Editing an antibody Fv against the sulfurtransferase TusA

The starting design was an antibody Fv that sat on a largely acidic surface of the sulfurtransferase TusA, formed mostly by loops and strands. Every structure and every effect on binding described here came from a computational model, and none was measured.

Target sequence: MEIKPDIVHDATGTYCPIPITELAKVMKKAEKGQIVELLADDEGAIQDVPAWCQTTGNEYLGYKEEDGVYHFYIRKV

Starting design: VH: EVQLVESGGGLVQPGGSLRLSCAASGFTFKYRVMNWVRQAPGKGLEWVSWIRGIDGLTYYADSVKGRFTISRDNAKNSLSLQMNSLRDEDTAVYYCARLSPRSRSKHGSVWGQGTTVTVSS VL: DIQMTQSPSSVSASVGDRVTITCRASQGISKYLAWYQQKPGKAPKFLIYAASRLASGVPSRFSGSGSGTDFTLTISSLQPEDFATYYCLQLYSWPRTFGGGTKVEIK

The predicted pose of the binder on its target:
Amino acid sequence: MEIKPDIVHDATGTYCPIPITELAKVMKKAEKGQIVELLADDEGAIQDVPAWCQTTGNEYLGYKEEDGVYHFYIRKV
Amino acid sequence: EVQLVESGGGLVQPGGSLRLSCAASGFTFKYRVMNWVRQAPGKGLEWVSWIRGIDGLTYYADSVKGRFTISRDNAKNSLSLQMNSLRDEDTAVYYCARLSPRSRSKHGSVWGQGTTVTVSS
Amino acid sequence: DIQMTQSPSSVSASVGDRVTITCRASQGISKYLAWYQQKPGKAPKFLIYAASRLASGVPSRFSGSGSGTDFTLTISSLQPEDFATYYCLQLYSWPRTFGGGTKVEIK
Repeated sequence: MEIKPDIVHDATGTYCPIPITELAKVMKKAEKGQIVELLADDEGAIQDVPAWCQTTGNEYLGYKEEDGVYHFYIRKV
Repeated sequence: EVQLVESGGGLVQPGGSLRLSCAASGFTFKYRVMNWVRQAPGKGLEWVSWIRGIDGLTYYADSVKGRFTISRDNAKNSLSLQMNSLRDEDTAVYYCARLSPRSRSKHGSVWGQGTTVTVSS
Repeated sequence: DIQMTQSPSSVSASVGDRVTITCRASQGISKYLAWYQQKPGKAPKFLIYAASRLASGVPSRFSGSGSGTDFTLTISSLQPEDFATYYCLQLYSWPRTFGGGTKVEIK
């Protein structure tokens, strides 16, 4: 399923908690309704991103994996 | 088929410069952190540098920091290593590598065949 | 950066011997460790991921174990094609770091 992001943020090459810290910074800049695509290659992000969304009230749209890189999609609420 | 091909190695004097190139194919290059790894004659593997896919953030081993510059061209699927102020200890085979992600990925790492740099008077 | 200490640096062994190689991490890395085999003049070959899982096409005489800081690679019955240098690689964090290597030599 193709989701069209408004903002793409690359957090590959980092590890916990850096991908979530960077997601939080990007989400502060995003406008309501915008979709952020977060790239990460830390498998911990699979659990951490939806947990962050639940805590902050932002909408988690899911993720896909391509060759060990995870693409997370989050809508600013 | 995933493939990495290095070029640009050669013989250079101490204090000289050399630019290595790596051509990538068979995967979405712009999404992948890319690495240079080197191996001195008779020695083990040493990680040299990486560069992030989209934003180009770089990191260097202390042994090369300030002398080497990693870069990429995502439109051409190419990775480069500019090596300045070369020293005898930089003599090695230099590998372009897409190393395994942190996850327990079955895909593993992909390595080129290497290009040889010899720093000698 | 995470330091990987590999031992022994070399081992002399005969065909049929059991060979054990160890890696120690300077901090906990869970099971995020891979093993590679390298023969002279060639790029490293992927053997084991997640500390204990065999890569595709790797013979069952190879096995890995460990978690946290201490890891082992075992070759249960050494074959002529197994004489090579073996490296561990931590996959826990960036930058990736290698062990110093273990050369397995014919006795």

Numbering is sequential along each chain, and residues without a VH or VL label belong to the target. VH R52 hydrogen-bonded to the backbone of target D10 and T12 and formed a salt bridge with D10, which VH I54 also touched. VH Y31 lay against L39, E66 and H71, while VH R32 reached D67 and V69. VH R102 and VH R104 paired with D42 and E43, respectively, and VL contacted G13, Y15 and E43. Each round was compared with the incumbent, the best design up to that point.

Round 1. With VH G53R + VH I54Y, computed binding went down, and the starting design remained the incumbent. The glycine had grazed target D10, while the isoleucine had rested against it and made a backbone hydrogen bond to it. The variant could not be placed reliably, so crowding by the two larger side chains was only a possible explanation.

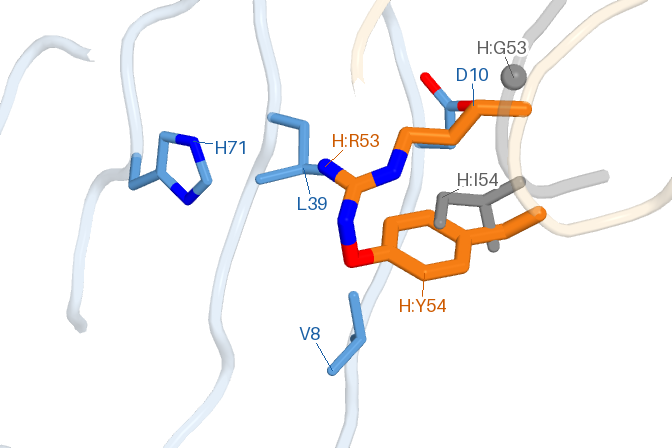
VH G53R + VH I54Y near target V8, D10, L39 and H71, with old side chains in gray, new ones in orange and target residues in blue. Dashes in these pictures mark polar contacts in a single prediction; the text goes by what most predictions agree on, which may be fewer bonds.

Round 2. VH T28K + VH R104N left predicted affinity about the same and was not kept. The lysine replaced a hydrogen bond to target E66 with a salt bridge and also reached D67, whereas the asparagine gave up the salt bridge to E43. Elsewhere, VH H107 met G68 and VL R96 hydrogen-bonded to the G13 backbone. Gains and losses may have cancelled, or each may have mattered little.

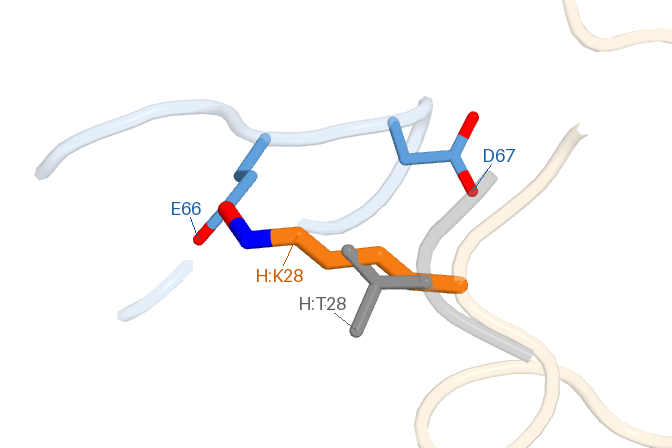
VH T28K beside target E66 and D67.

Round 3. VH R32H + VH R102G was predicted to stabilize the complex and became the incumbent. The histidine lay against target D67 and V69, without the arginine's hydrogen bond to the D67 backbone. The glycine surrendered a salt bridge to D42, but VL Y32 gained a hydrogen bond to that residue and VL R53 paired with E43. Removing long side chains may have let VL settle against these acids, although neither edit was tested alone.

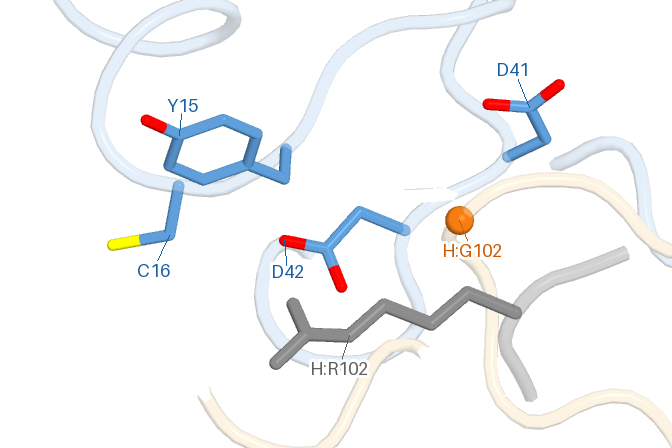
VH R102G with target Y15, C16, D41 and D42.

Round 4. VH Y31N + VH H32N was far inferior by the score and was discarded. The tyrosine had covered target L39 and H71, and the histidine D67 and V69. No dependable pose emerged, but small polar amides were plausibly poor substitutes for rings on this partly hydrophobic patch.

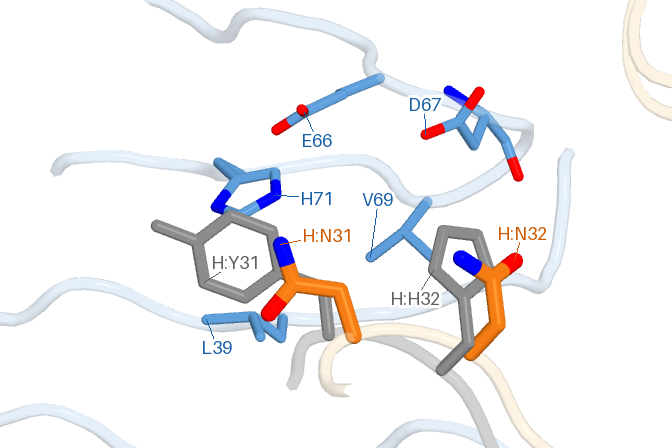
VH Y31N + VH H32N with target L39, E66, D67, V69 and H71.

Round 5. After VH R52F + VH G53K, computed binding fell sharply, and the incumbent stood. The arginine had hydrogen-bonded to the backbone of target D10 and T12, which a phenylalanine side chain cannot do, and the lysine added bulk where glycine had skimmed D10. Either change could have been responsible, and the variant's placement was uncertain.

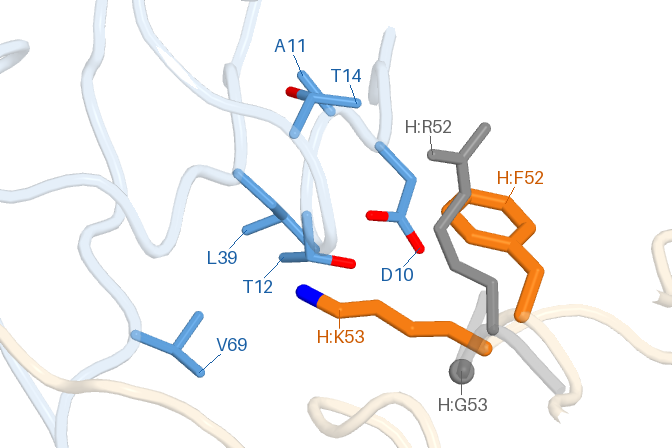
VH R52F + VH G53K, laid onto the earlier design's pose, with target D10, A11, T12, T14, L39 and V69.

Round 6. VH T28K + VL Y92A was computed to be roughly neutral and was not carried forward. The lysine again exchanged a hydrogen bond to target E66 for a salt bridge. The alanine still touched Y15, as the tyrosine had, and added a backbone hydrogen bond to it, suggesting that the binder's ring was dispensable there.

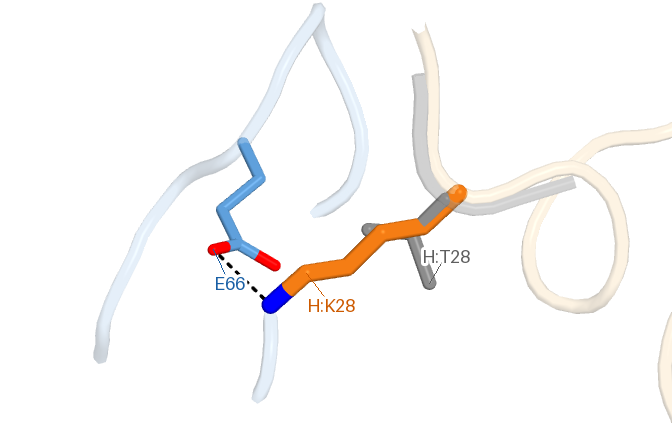
VH T28K beside target E66.

Round 7. For VH R52A + VL R53Y, predicted affinity was much lower, and the pair was rejected. The edits removed both the side chain that held the backbone of target D10 and T12 and the charge that paired with E43. Those losses probably mattered, but the model gave no trustworthy arrangement in which to examine them.

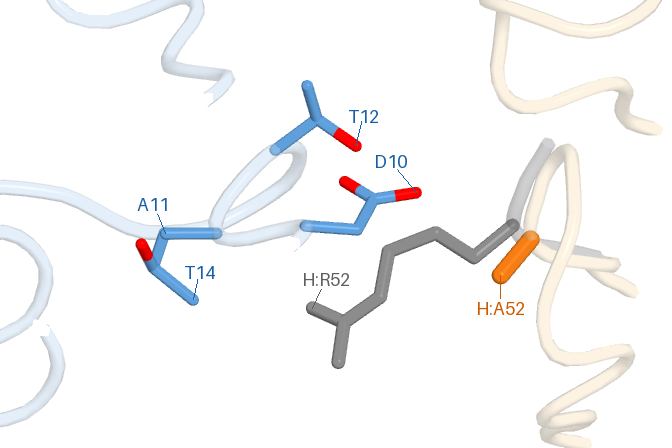
VH R52A, laid onto the earlier design's pose, with target D10, A11, T12 and T14.

Round 8. VH S105T made no appreciable difference to computed binding, so the serine stayed. It had only brushed target E65, D67 and G68, and the threonine made no lasting contact. The extra methyl group apparently found nothing to engage.

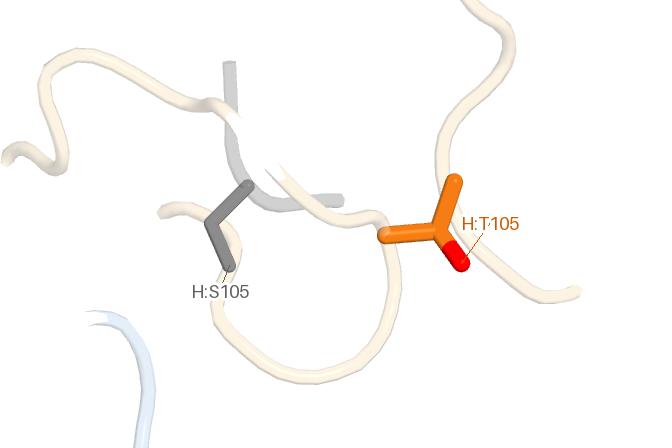
VH S105T, with the old binder laid onto the new pose and no target residue close enough to be drawn.

Round 9. VH R104K was about level with the incumbent by the score and was not adopted. Arginine and lysine both lay against target E43 in this comparison, consistent with one long, positive side chain standing in for another beside an acid.

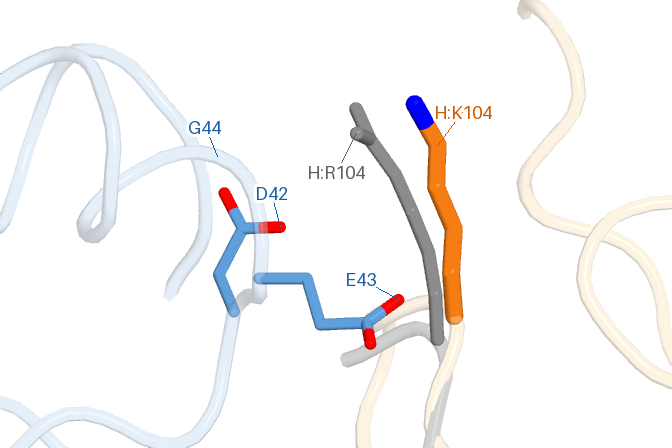
VH R104K with target D42, E43 and G44.

Round 10. With VL W94P, computed binding went up, and the variant became the incumbent. The tryptophan had hydrogen-bonded to the backbone of target G13, whereas the proline had no persistent contact. Elsewhere, VH Y31 gained packing against V69. A smaller, more rigid residue may have improved how the Fv sat, but the local contacts did not explain the gain.

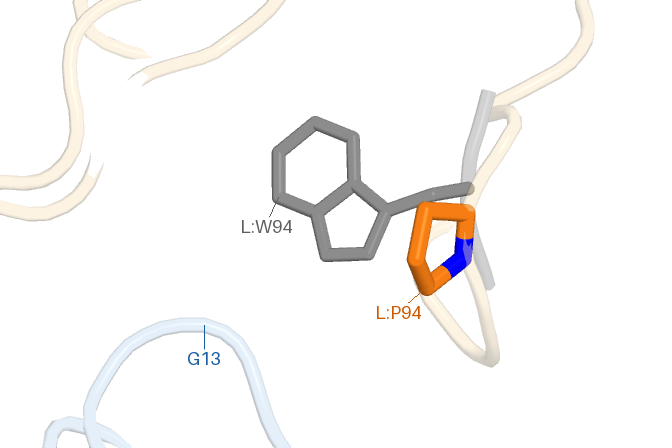
VL W94P beside target G13.

Round 11. VH R52F + VH R98N was predicted to destabilize the complex greatly and was dropped. In the incumbent, VH R52 held the backbone of target D10 and T12, and VH R98 formed a salt bridge with D67. The variant had no reliable pose, perhaps because it lacked positive, hydrogen-bonding groups at two separate parts of an acidic site.

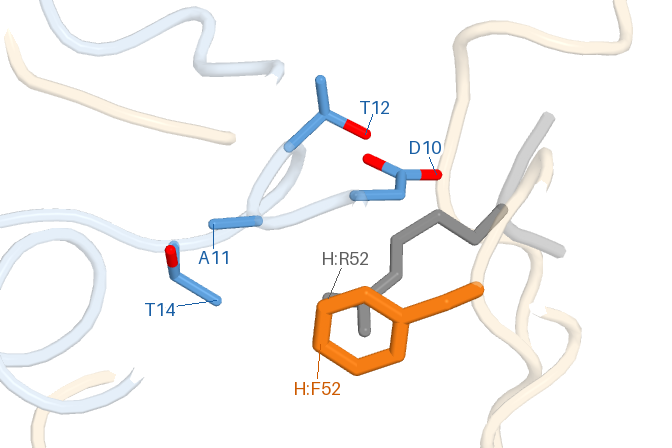
VH R52F with target D10, A11, T12 and T14.

Round 12. VH I54R lowered predicted affinity, and the isoleucine was retained. The arginine preserved the packing and backbone hydrogen bond to target D10, but lay against V8 instead of L39. Because this edit came alone, it suggested that hydrophobic contact with L39 was worth more here than a positive charge near D10.

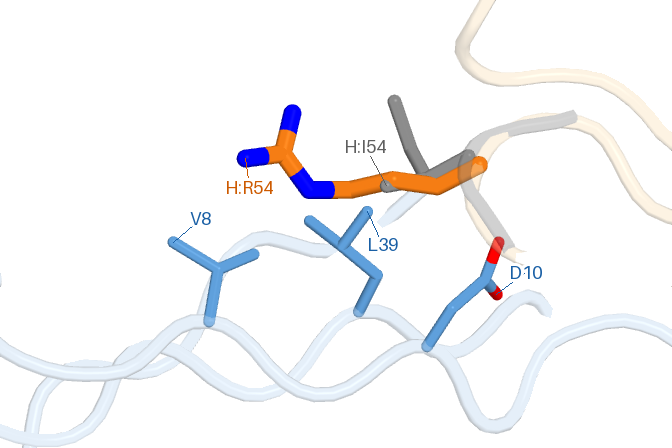
VH I54R with target V8, D10 and L39.

Round 13. Under VH S100K + VL Y92G, computed binding held about steady, and the incumbent was unchanged. The lysine reached target G68, where the serine had made no stable contact, while the glycine traded packing on Y15 for glancing contact with G13, T14 and Y15. The effects were presumably small or offsetting.

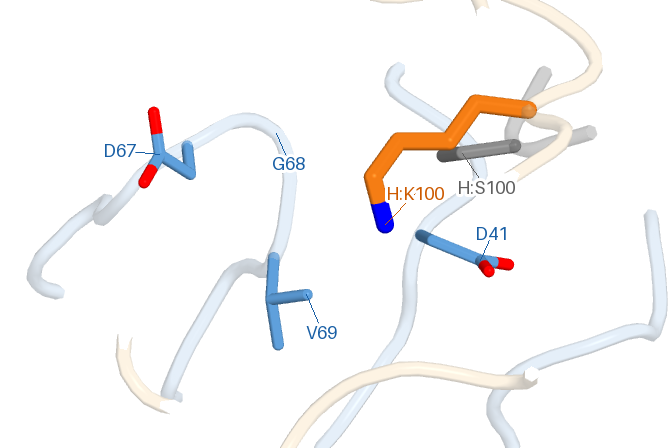
VH S100K with target D41, D67, G68 and V69.

Round 14. VH R52Y + VH H107Y was computed to be highly unfavorable and was set aside. The histidine had scarcely touched target D67, so loss of the arginine's hydrogen bonds to D10 and T12 seemed the likelier cause: a tyrosine hydroxyl cannot reproduce a guanidinium group's spread of donors. With the pose unresolved, however, harm from the second edit could not be excluded.

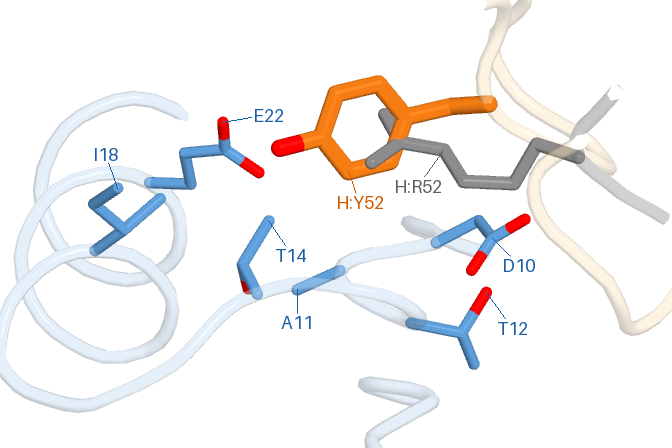
VH R52Y with target D10, A11, T12, T14, I18 and E22.

Round 15. VH G53F + VL Y32F sent computed binding steeply down and was not kept. VL Y32 had lain against target Y15 and D42 and hydrogen-bonded to D42, and phenylalanine lacks its hydroxyl. The other edit put a ring where glycine had approached D10. A lost bond, crowding or both could have contributed, though the complex could not be modelled with confidence.

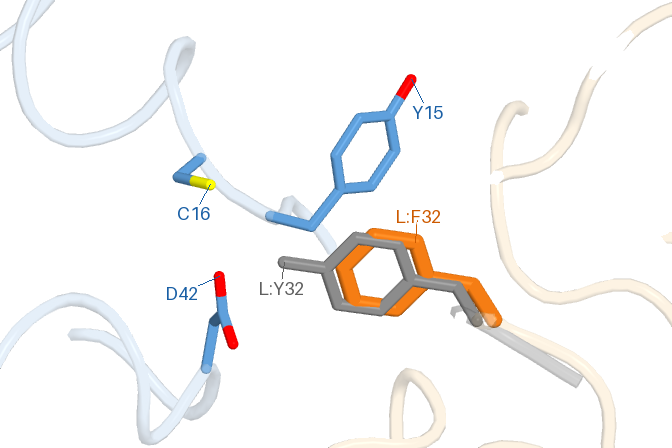
VL Y32F with target Y15, C16 and D42.

Round 16. For VH I54L + VL Y92I, predicted affinity was higher, and the pair entered the incumbent. The leucine kept the backbone hydrogen bond to target D10 and the packing on D10 and L39, while VL I92 only grazed Y15, on which the tyrosine had rested. Leucine's different branching may have fitted better, but the contacts showed no clear cause, and neither edit was isolated.

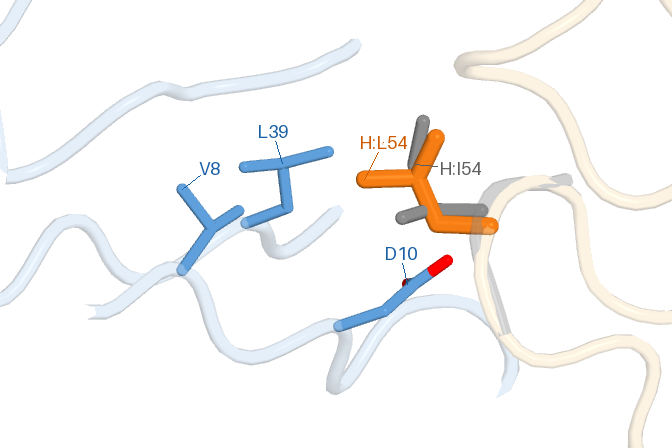
VH I54L with target V8, D10 and L39.

Round 17. VH D55N + VH R104Y was inferior by the score and left the incumbent in place. The asparagine removed a negative charge near target D10 and hydrogen-bonded to its backbone, while the tyrosine replaced the salt bridge to E43 with packing. VH R52 also shifted, gaining contact with A11 and a salt bridge to E22 but losing its packing on T12. That shift or the lost pairing with E43 may have outweighed the relief of repulsion.

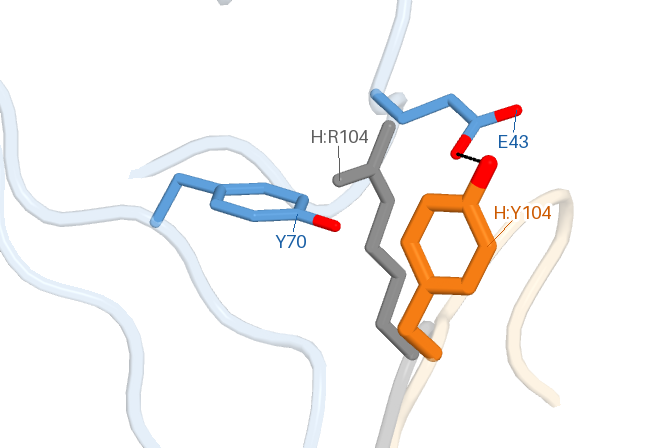
VH R104Y with target E43 and Y70.

The best design of the series was the incumbent from round 16, which carried VH R32H + VH I54L + VH R102G + VL Y92I + VL W94P. Its predicted affinity was far higher than that of the start, and its interface was modelled with confidence.

Final design: VH: EVQLVESGGGLVQPGGSLRLSCAASGFTFKYHVMNWVRQAPGKGLEWVSWIRGLDGLTYYADSVKGRFTISRDNAKNSLSLQMNSLRDEDTAVYYCARLSPGSRSKHGSVWGQGTTVTVSS VL: DIQMTQSPSSVSASVGDRVTITCRASQGISKYLAWYQQKPGKAPKFLIYAASRLASGVPSRFSGSGSGTDFTLTISSLQPEDFATYYCLQLISPPRTFGGGTKVEIK

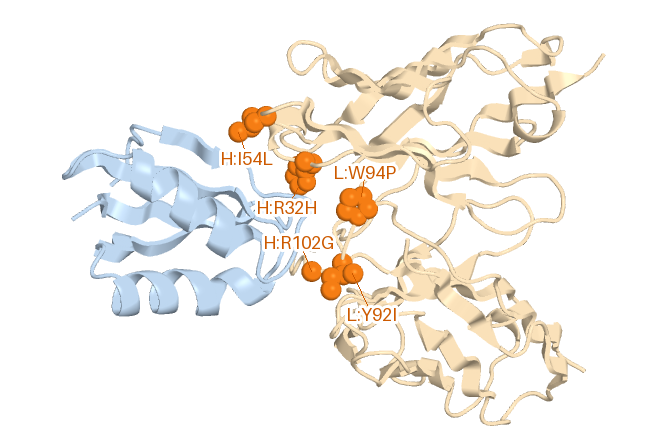
The whole final complex, with the target in pale blue, the binder in pale orange and the side chains that differ from the start as orange spheres.

Taken together, the predictions favored arginine at VH 52 to hydrogen-bond to the backbone of target D10 and T12, glycine at VH 53, and an aliphatic side chain at VH 54 against L39. They also favored rings at VH 31 and VH 32 over L39, V69 and H71, and tyrosine at VL 32 beside Y15 and D42. Around these, VH R98 paired with D67, and VH R104 and VL R53 with E43, although lysine served about as well at VH 104. Compact residues suited VH 102 and VL 94, while VH 28 and VL 92 tolerated change.

The changes to avoid, by these predictions, were replacing VH R52, enlarging VH G53, exchanging both VH rings for small polar groups and removing the hydroxyl of VL Y32, although each warning rested on paired edits. Acidic as the site was, added positive charge brought no computed gain: the favored binder combined well-placed hydrogen-bond donors with hydrophobic packing around target L39.